A binder for this site on a flavoprotein oxidoreductase from Alphaproteobacteria faced a mixed chemical problem. Nonpolar side chains lay among polar and charged groups across helices, strands and loops, so covering the former risked cutting the latter off from water.

Target sequence: MNSDHFKLGMRRLAAGVSLITTVNQGVRHGLVATAVSSVTADPPTLLVCINKNASAHNHVAEAGLLCVNILADEHEAIAGRFSSSVDREKRFDHGQWREITTGAPALVNSLVSFDCQVRQVVPYQSHSIFLAEIVGVELWQETYSPLLYLDGKYRQLQEAQARMFSVAS

Starting minibinder, 84 residues: GESEEEKEKKELLKVMKPILKGFGFPEAEKLKNKKDLKAFTMKLLMELFSDPEGFDKKAPGAPNFLMALDVVLFDDDADKDGDN

Modelled complex:
């Protein structure tokens, strides 16, 4: 299998969309990310990959804290704002925000917000890997309607429709 | 002296090996360099594609980790998450 076919195939894997937020010197920053994973439960730790060119990258590294907000399907517009360079200063004007433990803004009505202290930063080429220990959790919703990213587009789950075959109509 | 790039490769490998072992891939201890890590990651992703349910039962959480690692190791335009 050549590398280009592998990469095209990887675009067909749906990924949950997260909003990564931090606060640095009293200013809030954030970015949209899909490269988020748990890595251990003891201590509870996430891995978050952030492009070095994202404006929030250095602020997360300097502040040493971040919140991972697992987005619901209602958050496509917010994800769009945080993915765009337009009106960066107004990004937090939409949505409701609270603090959990670190002071990082947590988005109310995310599926869950994981408030974290950064324990290690591993820079590599275009990205840095942040290993972040969870120090606070807020479960905002009881039902799961995740925002997904598939083939370069935001997607939602849709219930499978029961299909009835009719002989004559 | 090592170049900064070589130091990054060594640190990446040092961090990733215990995580891969924790997901149930003890052979990760034998990885010696970034090339080996890339090949191992691709092999695991191909196994995931072949049998997603079986892979997840064997190594819960590993699929999300491997997808995140893919972003870092293969460094392409598909990882334009956040643009400020």
């Amino acid at each position: 299998m050549n590398s280009d076919h592998f990469k095209l195939g990887m675009r067909r894997l749906a990924a949950g969309v997260s909003l990564i937020t931090t606060v640095n010197q009293g200013v809030r920053h954030g970015l949209v990310a899909t490269a988020v994973s748990s890595v251990t439960a003891d201590p509870p730790t996430l891995l978050v990959c952030i492009n070095k060119n994202a404006s929030a990258h250095n602020h997360v590294a300097e502040a040493g804290l971040l919140c991972v907000n697992i987005l619901a399907d209602e958050h496509e517009a917010i994800a769009g704002r945080f993915s765009s360079s337009v009106d960066r200063e107004k990004r937090f004007d939409h949505g409701q925000w609270r603090e959990i433990t670190t002071g990082a803004p947590a988005l109310v009505n995310s599926l869950v917000s994981f408030d974290c202290q950064v324990r290690q930063v591993v820079p590599y080429q275009s990205h840095s890997i942040f290993l972040a220990e969870i120090v606070g959790v807020e479960l905002w919703q009881e039902t799961y309607s995740p925002l997904l990213y598939l083939d370069g587009k935001y997607r939602q789950l849709q219930e499978a429709q029961a299909r009835m075959f009719s002989v004559a109509s | 002296g090592e170049s900064e790039e070589e130091k990054e490769k060594k640190e990446l490998l040092k961090v990733m090996k215990p995580i891969l072992k924790g997901f149930g891939f003890p052979e990760a201890e034998k990885l010696k360099n970034k090339k080996d890590l890339k090949a191992f990651t691709m092999k695991l992703l191909m196994e995931l594609f072949s049998d997603p349910e079986g892979f997840d039962k064997k190594a819960p959480g590993a699929p999300n980790f491997l997808m995140a690692l893919d972003v870092v190791l293969f460094d392409d335009d598909a990882d334009k998450d956040g643009d400020n």

All structures and outcomes were computed, with each verdict resting on a predicted interface rather than an experiment. Each round began from the current lead, the best design up to that point.

## Round 1: E11K and F65Y

Binder E11 hydrogen-bonded to target Q120, while F65 lay against target L47 and made a backbone hydrogen bond to target S37. Together, E11K and F65Y were predicted to be strongly deleterious. No reliable bound structure emerged, so the contacts offered no explanation.

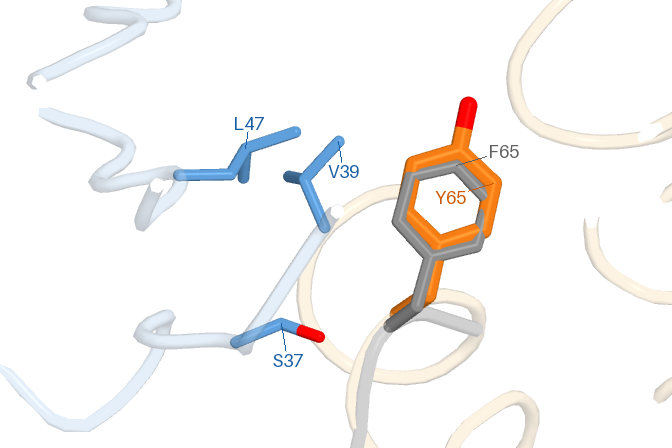
F65Y beside target S37, V39 and L47, with the old side chain gray, the new one orange and target residues blue. Throughout, dashed lines are the polar contacts of just the one model drawn; the description keeps to bonds found in a majority of the models.

## Round 2: E47Q and F49M

In the binder's third helix, E47 had no stable partner, and F49 touched target G9, M10 and L13. The pair E47Q and F49M was predicted to be beneficial and gave the new lead. Q47 stayed unengaged, and M49 touched the same residues. Flexible methionine may have fitted better, but neither mutation was tested alone.

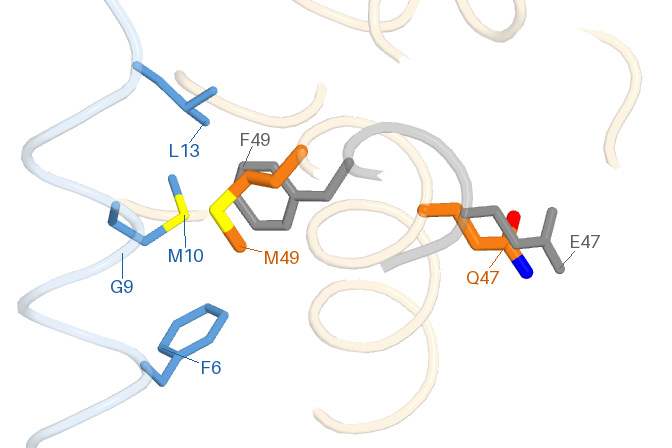
F49M and E47Q, shown with target F6, G9, M10 and L13.

## Round 3: L12G and K80D

L12G removed a leucine resting on target Y124, and K80D replaced a lysine that grazed target S83. The predicted effect was strongly deleterious, and the binder could not be placed reliably. Glycine may have cost both packing and helix stability, although the charge reversal could have contributed.

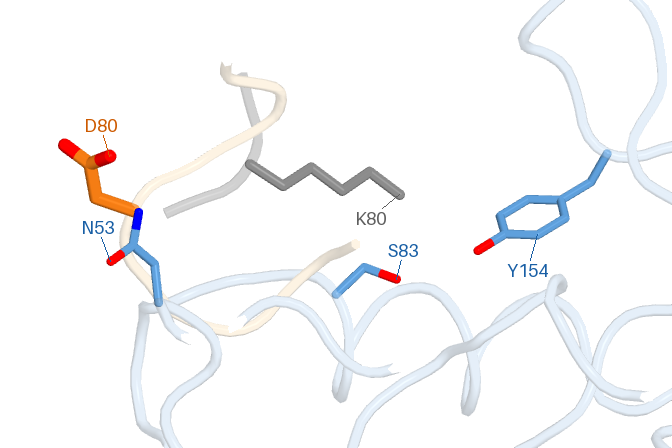
K80D overlaid on the earlier pose, near target N53, S83 and Y154.

## Round 4: V15Y

Binder V15, in the first helix, touched target V122. V15Y was predicted to be neutral and was not kept. Tyrosine added contact with target L131 and hydrogen-bonded to target Q120, but binder E11 lost its bond there and binder D83 lost its salt bridge to target R91. Gains and losses plausibly cancelled.

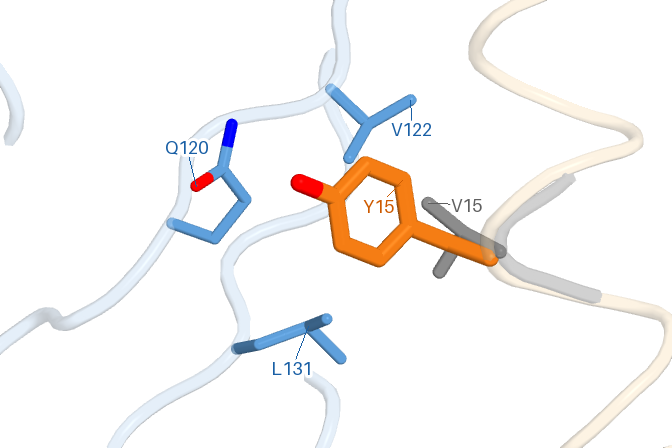
V15Y with target Q120, V122 and L131.

## Round 5: D79Y

D79Y altered a binder loop residue with no lasting target contact. It was predicted to be strongly beneficial and joined the lead. Y79 lay against target A15 and T34 and hydrogen-bonded to the backbone of target M10. The ring probably buried surface that a short, charged aspartate could not.

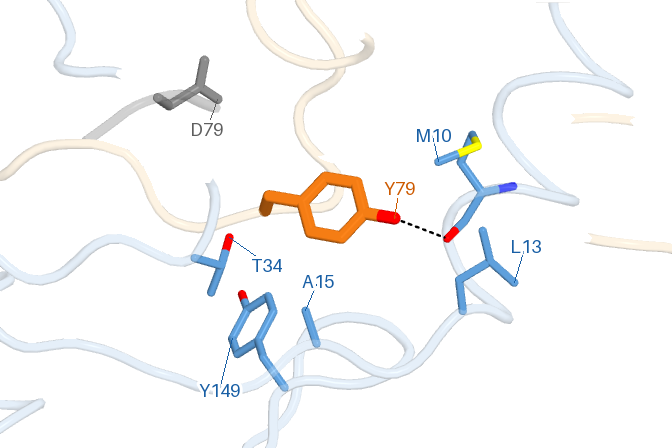
D79Y near target M10, A15 and T34, with the old binder overlaid on the new pose.

## Round 6: F65Q and M67I

In the binder's fifth helix, F65 covered target V39 and L47, and M67 met target L13. Combining F65Q with M67I was predicted to be strongly deleterious. The pose became uncertain. Polar glutamine may have suited the nonpolar patch poorly, or branched isoleucine may have fitted the helix badly.

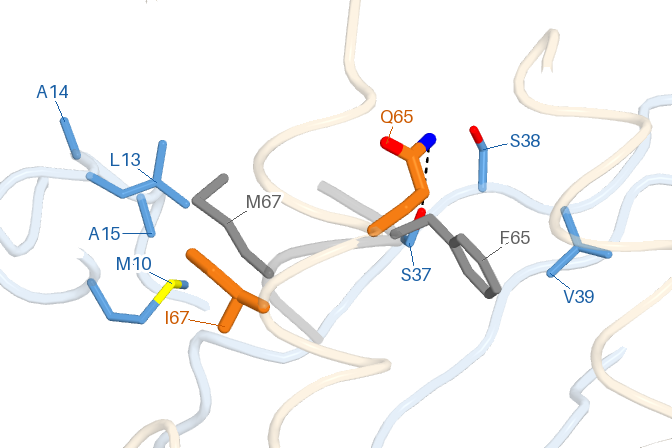
F65Q and M67I with target L13, A15, S37 and V39.

## Round 7: E8Y and F23H

Binder E8 touched target P123 and Y124, and binder F23 touched target V39. For E8Y with F23H, the prediction was strongly deleterious. Without a dependable structure, the cause remained unresolved.

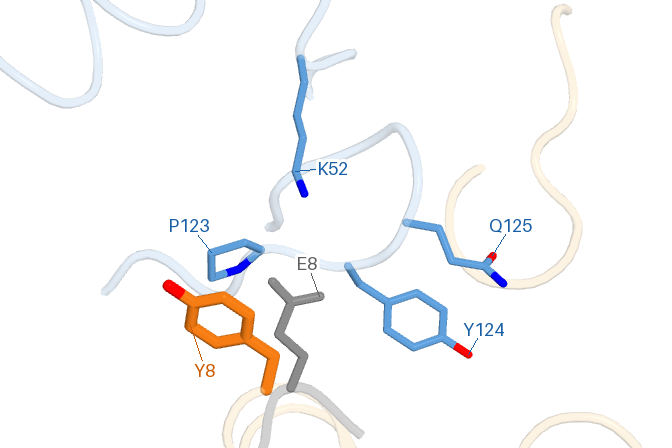
E8Y with target K52, P123, Y124 and Q125.

## Round 8: F74W

F74W enlarged a binder ring lying against target F6. This mutation was predicted to be strongly deleterious. W74 kept that contact, but binder M49 lost target F6 and binder F65 lost target V39, suggesting that the extra bulk disturbed packing elsewhere.

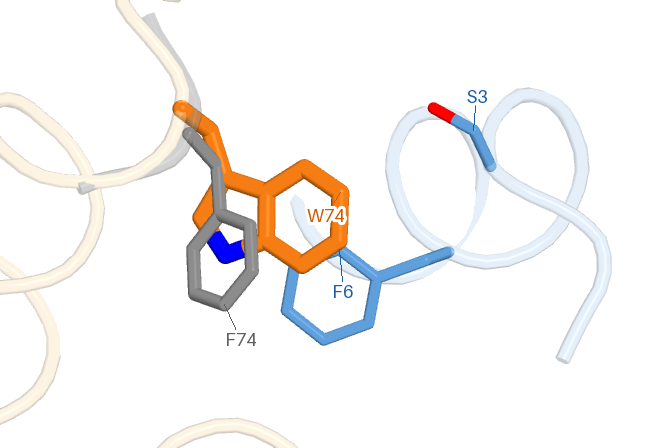
F74W beside target S3 and F6.

## Round 9: D70Y and Y79N

Binder D70 touched target M10, while Y79 engaged that residue's backbone and target A15 and T34. D70Y with Y79N was predicted to be deleterious. Y70 added target F6, whereas N79 traded the tyrosine's contacts for a hydrogen bond to the backbone of target C49, perhaps a poor exchange.

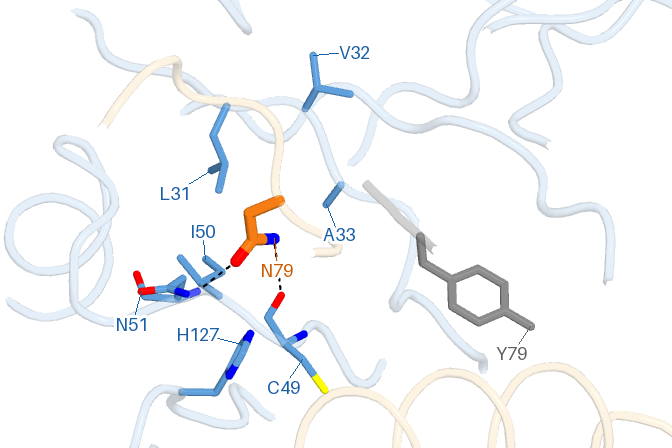
Y79N near target C49, N51 and H127, with the old binder overlaid on the new pose.

## Round 10: D70Y

Here D70Y alone replaced the aspartate beside target M10. Predicted to be neutral, it left the current lead unchanged. Y70 again reached target F6 and M10, so extra contact did not guarantee a gain. This result implicated Y79N in the previous round's decline.

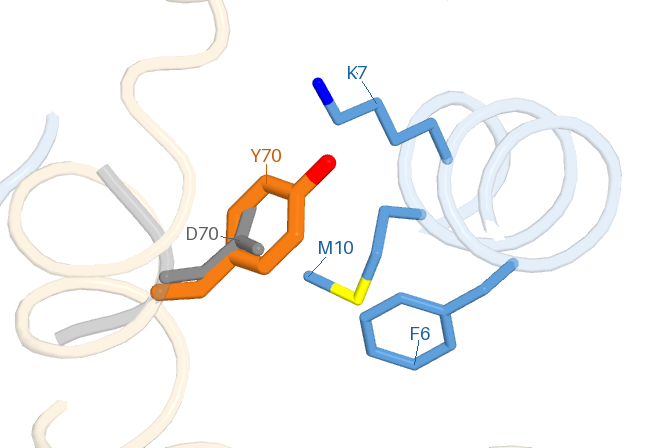
D70Y with target F6, K7 and M10.

## Round 11: D70Y and D81I

D70Y, beside target M10, was paired with D81I, which replaced a loop aspartate hydrogen-bonded to target H127 and, backbone to backbone, target N51. The combination was predicted to be beneficial, and both mutations were carried forward. I81 settled among target V17, V32, T34, Y149 and Y154. Since D70Y alone had been neutral, the gain probably came from isoleucine entering this largely hydrophobic cluster.

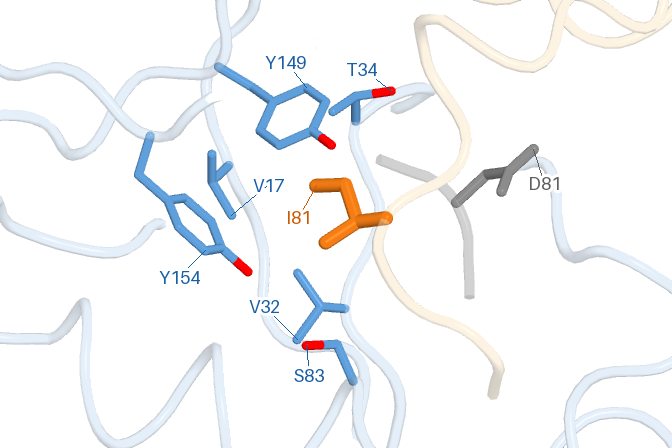
D81I among target V17, V32, T34, Y149 and Y154, with the old binder overlaid on the new pose.

## Round 12: Y70I and Y79M

Binder Y70 covered target F6 and M10, while Y79 contacted target M10, L13, A15 and T34. A strongly deleterious effect was predicted for Y70I with Y79M. I70 kept both partners, but M79 retained only target M10 and T34. Losing the ring at 79 was a plausible cause, though it was not isolated.

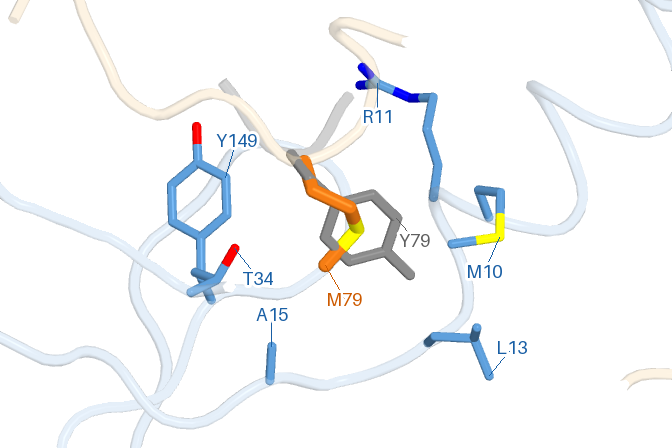
Y79M with target M10, L13, A15 and T34.

## Round 13: N64D and A78L

Binder N64 touched target S37, and A78 touched target R11. N64D with A78L was predicted to be neutral, so neither was adopted. D64 kept its partner, and L78 added target M10, a gain possibly offset by binder Y79 losing target A15.

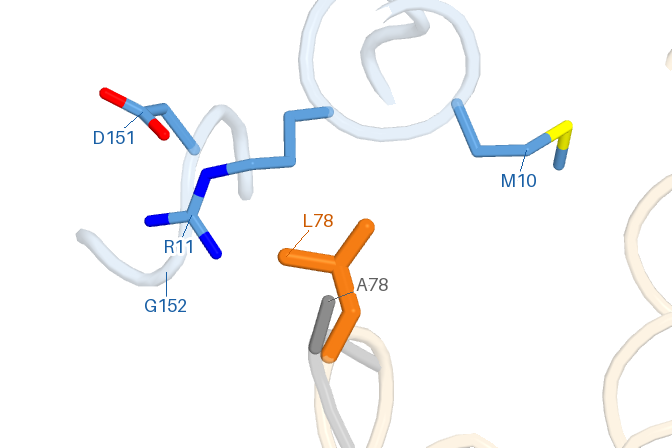
A78L near target M10 and R11.

## Round 14: K9E

K9E reversed the charge of a first-helix residue that only brushed target Y124. The prediction was neutral, and the current lead stood. E9 had no persistent partner, suggesting a peripheral position tolerant of either charge.

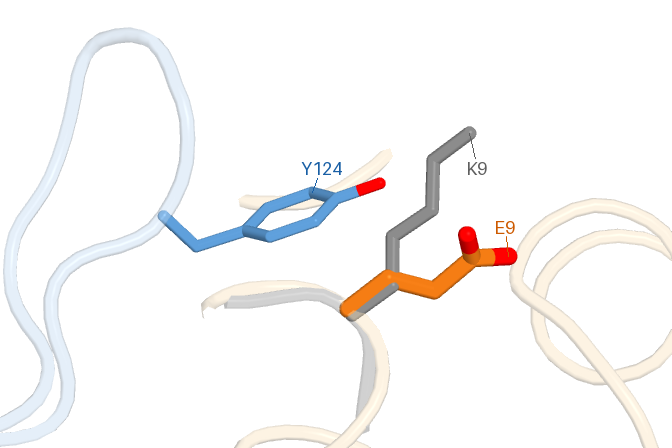
K9E beside target Y124.

## Round 15: F65N and Y79F

Binder F65 covered target V39 and L47, and Y79 hydrogen-bonded to the backbone of target M10 and L13. F65N with Y79F was predicted to be strongly deleterious. N65 bonded to target S37 and S38 but left the nonpolar patch, while F79 kept its packing without the hydroxyl's bonds. The new polar contacts apparently could not repay these losses.

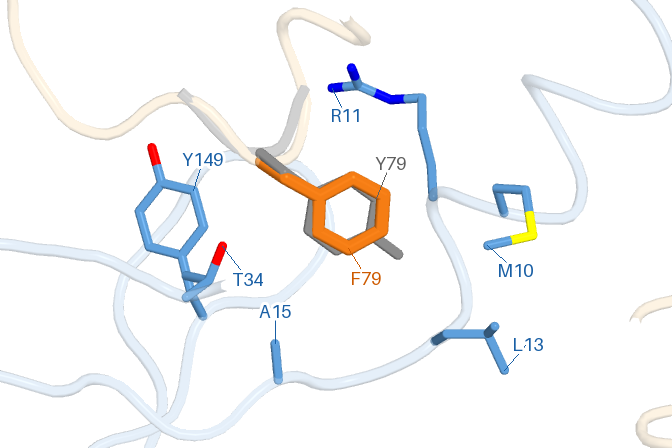
Y79F with target M10, L13, A15 and T34.

## Round 16: M16W

Binder M16, in the first helix, rested on target I129. Strongly deleterious was the prediction for M16W. Tryptophan also reached target L47, but binder F65 lost target V39 and binder M49 lost target M10. The rigid ring probably crowded an already occupied surface.

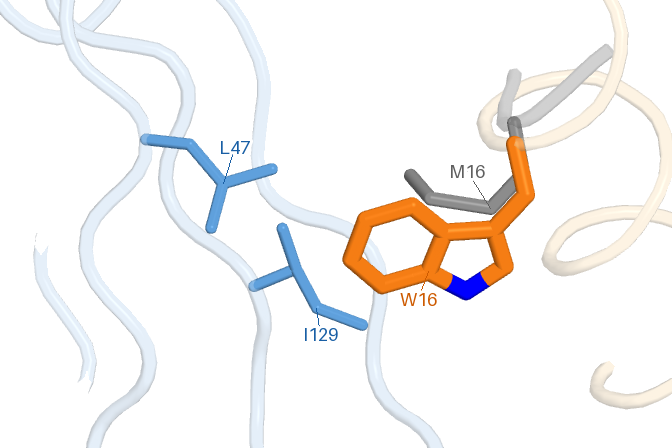
M16W against target L47 and I129.

## Round 17: K34E and A78D

Binder K34 lay against target Y124 and hydrogen-bonded to it, while A78 touched target R11. K34E with A78D was predicted to be beneficial and became the lead. E34 preserved both interactions, and D78 added a backbone hydrogen bond to target R11. Negative charge near that arginine may have helped, although neither mutation was isolated. Binder Y79 lost its bonds to the backbone of target M10 and L13, suggesting that they were dispensable.

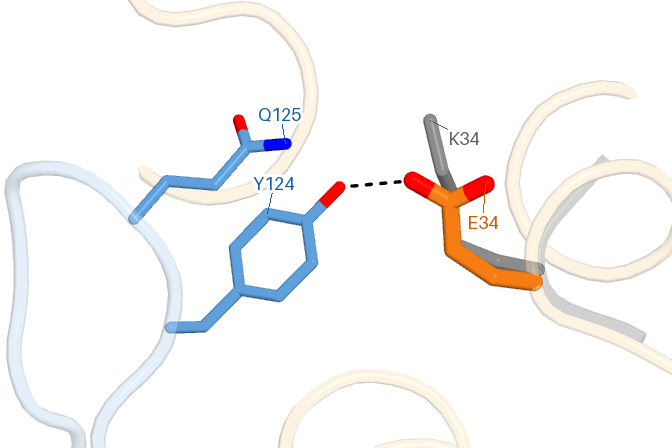
K34E with target Y124 and Q125.

## What the predictions favored

The round 17 design was the best overall, with a confidently modelled interface that ranked far above the start. It carried K34E, E47Q, F49M, D70Y, A78D, D79Y and D81I.

Final sequence: GESEEEKEKKELLKVMKPILKGFGFPEAEKLKNEKDLKAFTMKLLMQLMSDPEGFDKKAPGAPNFLMALYVVLFDDDDYKIGDN

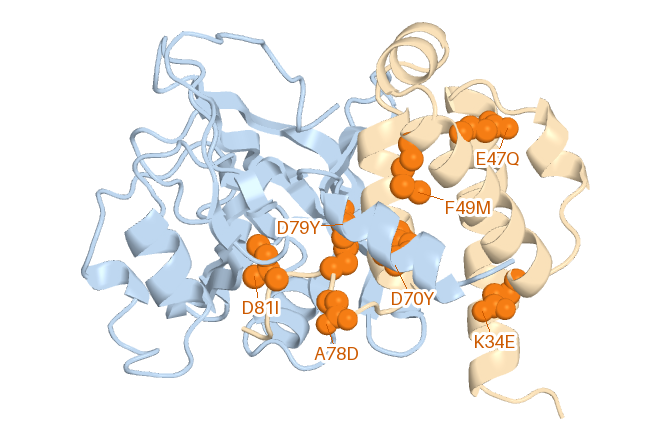
The final complex, with the target pale blue, the binder pale orange and side chains that differ from the start as orange spheres.

The clearest preferences lay in the binder's terminal loop: tyrosine at 79 against target M10, and hydrophobic isoleucine at 81 among target V17, V32 and Y149. Along the target's strands, the predictions favored keeping binder L12 on target Y124 and binder F65 on target L47, though that evidence came from paired mutations. The same caution applied to methionine at 49, glutamate at 34 and aspartate at 78. Binder positions 9, 15 and 70 each tolerated a different side chain.

The predictions argued against tryptophan at binder positions 16 and 74, and against every pair that made position 65 more polar or removed Y79. Overall, they favored a binder that covered available nonpolar surface without displacing the packing already in place.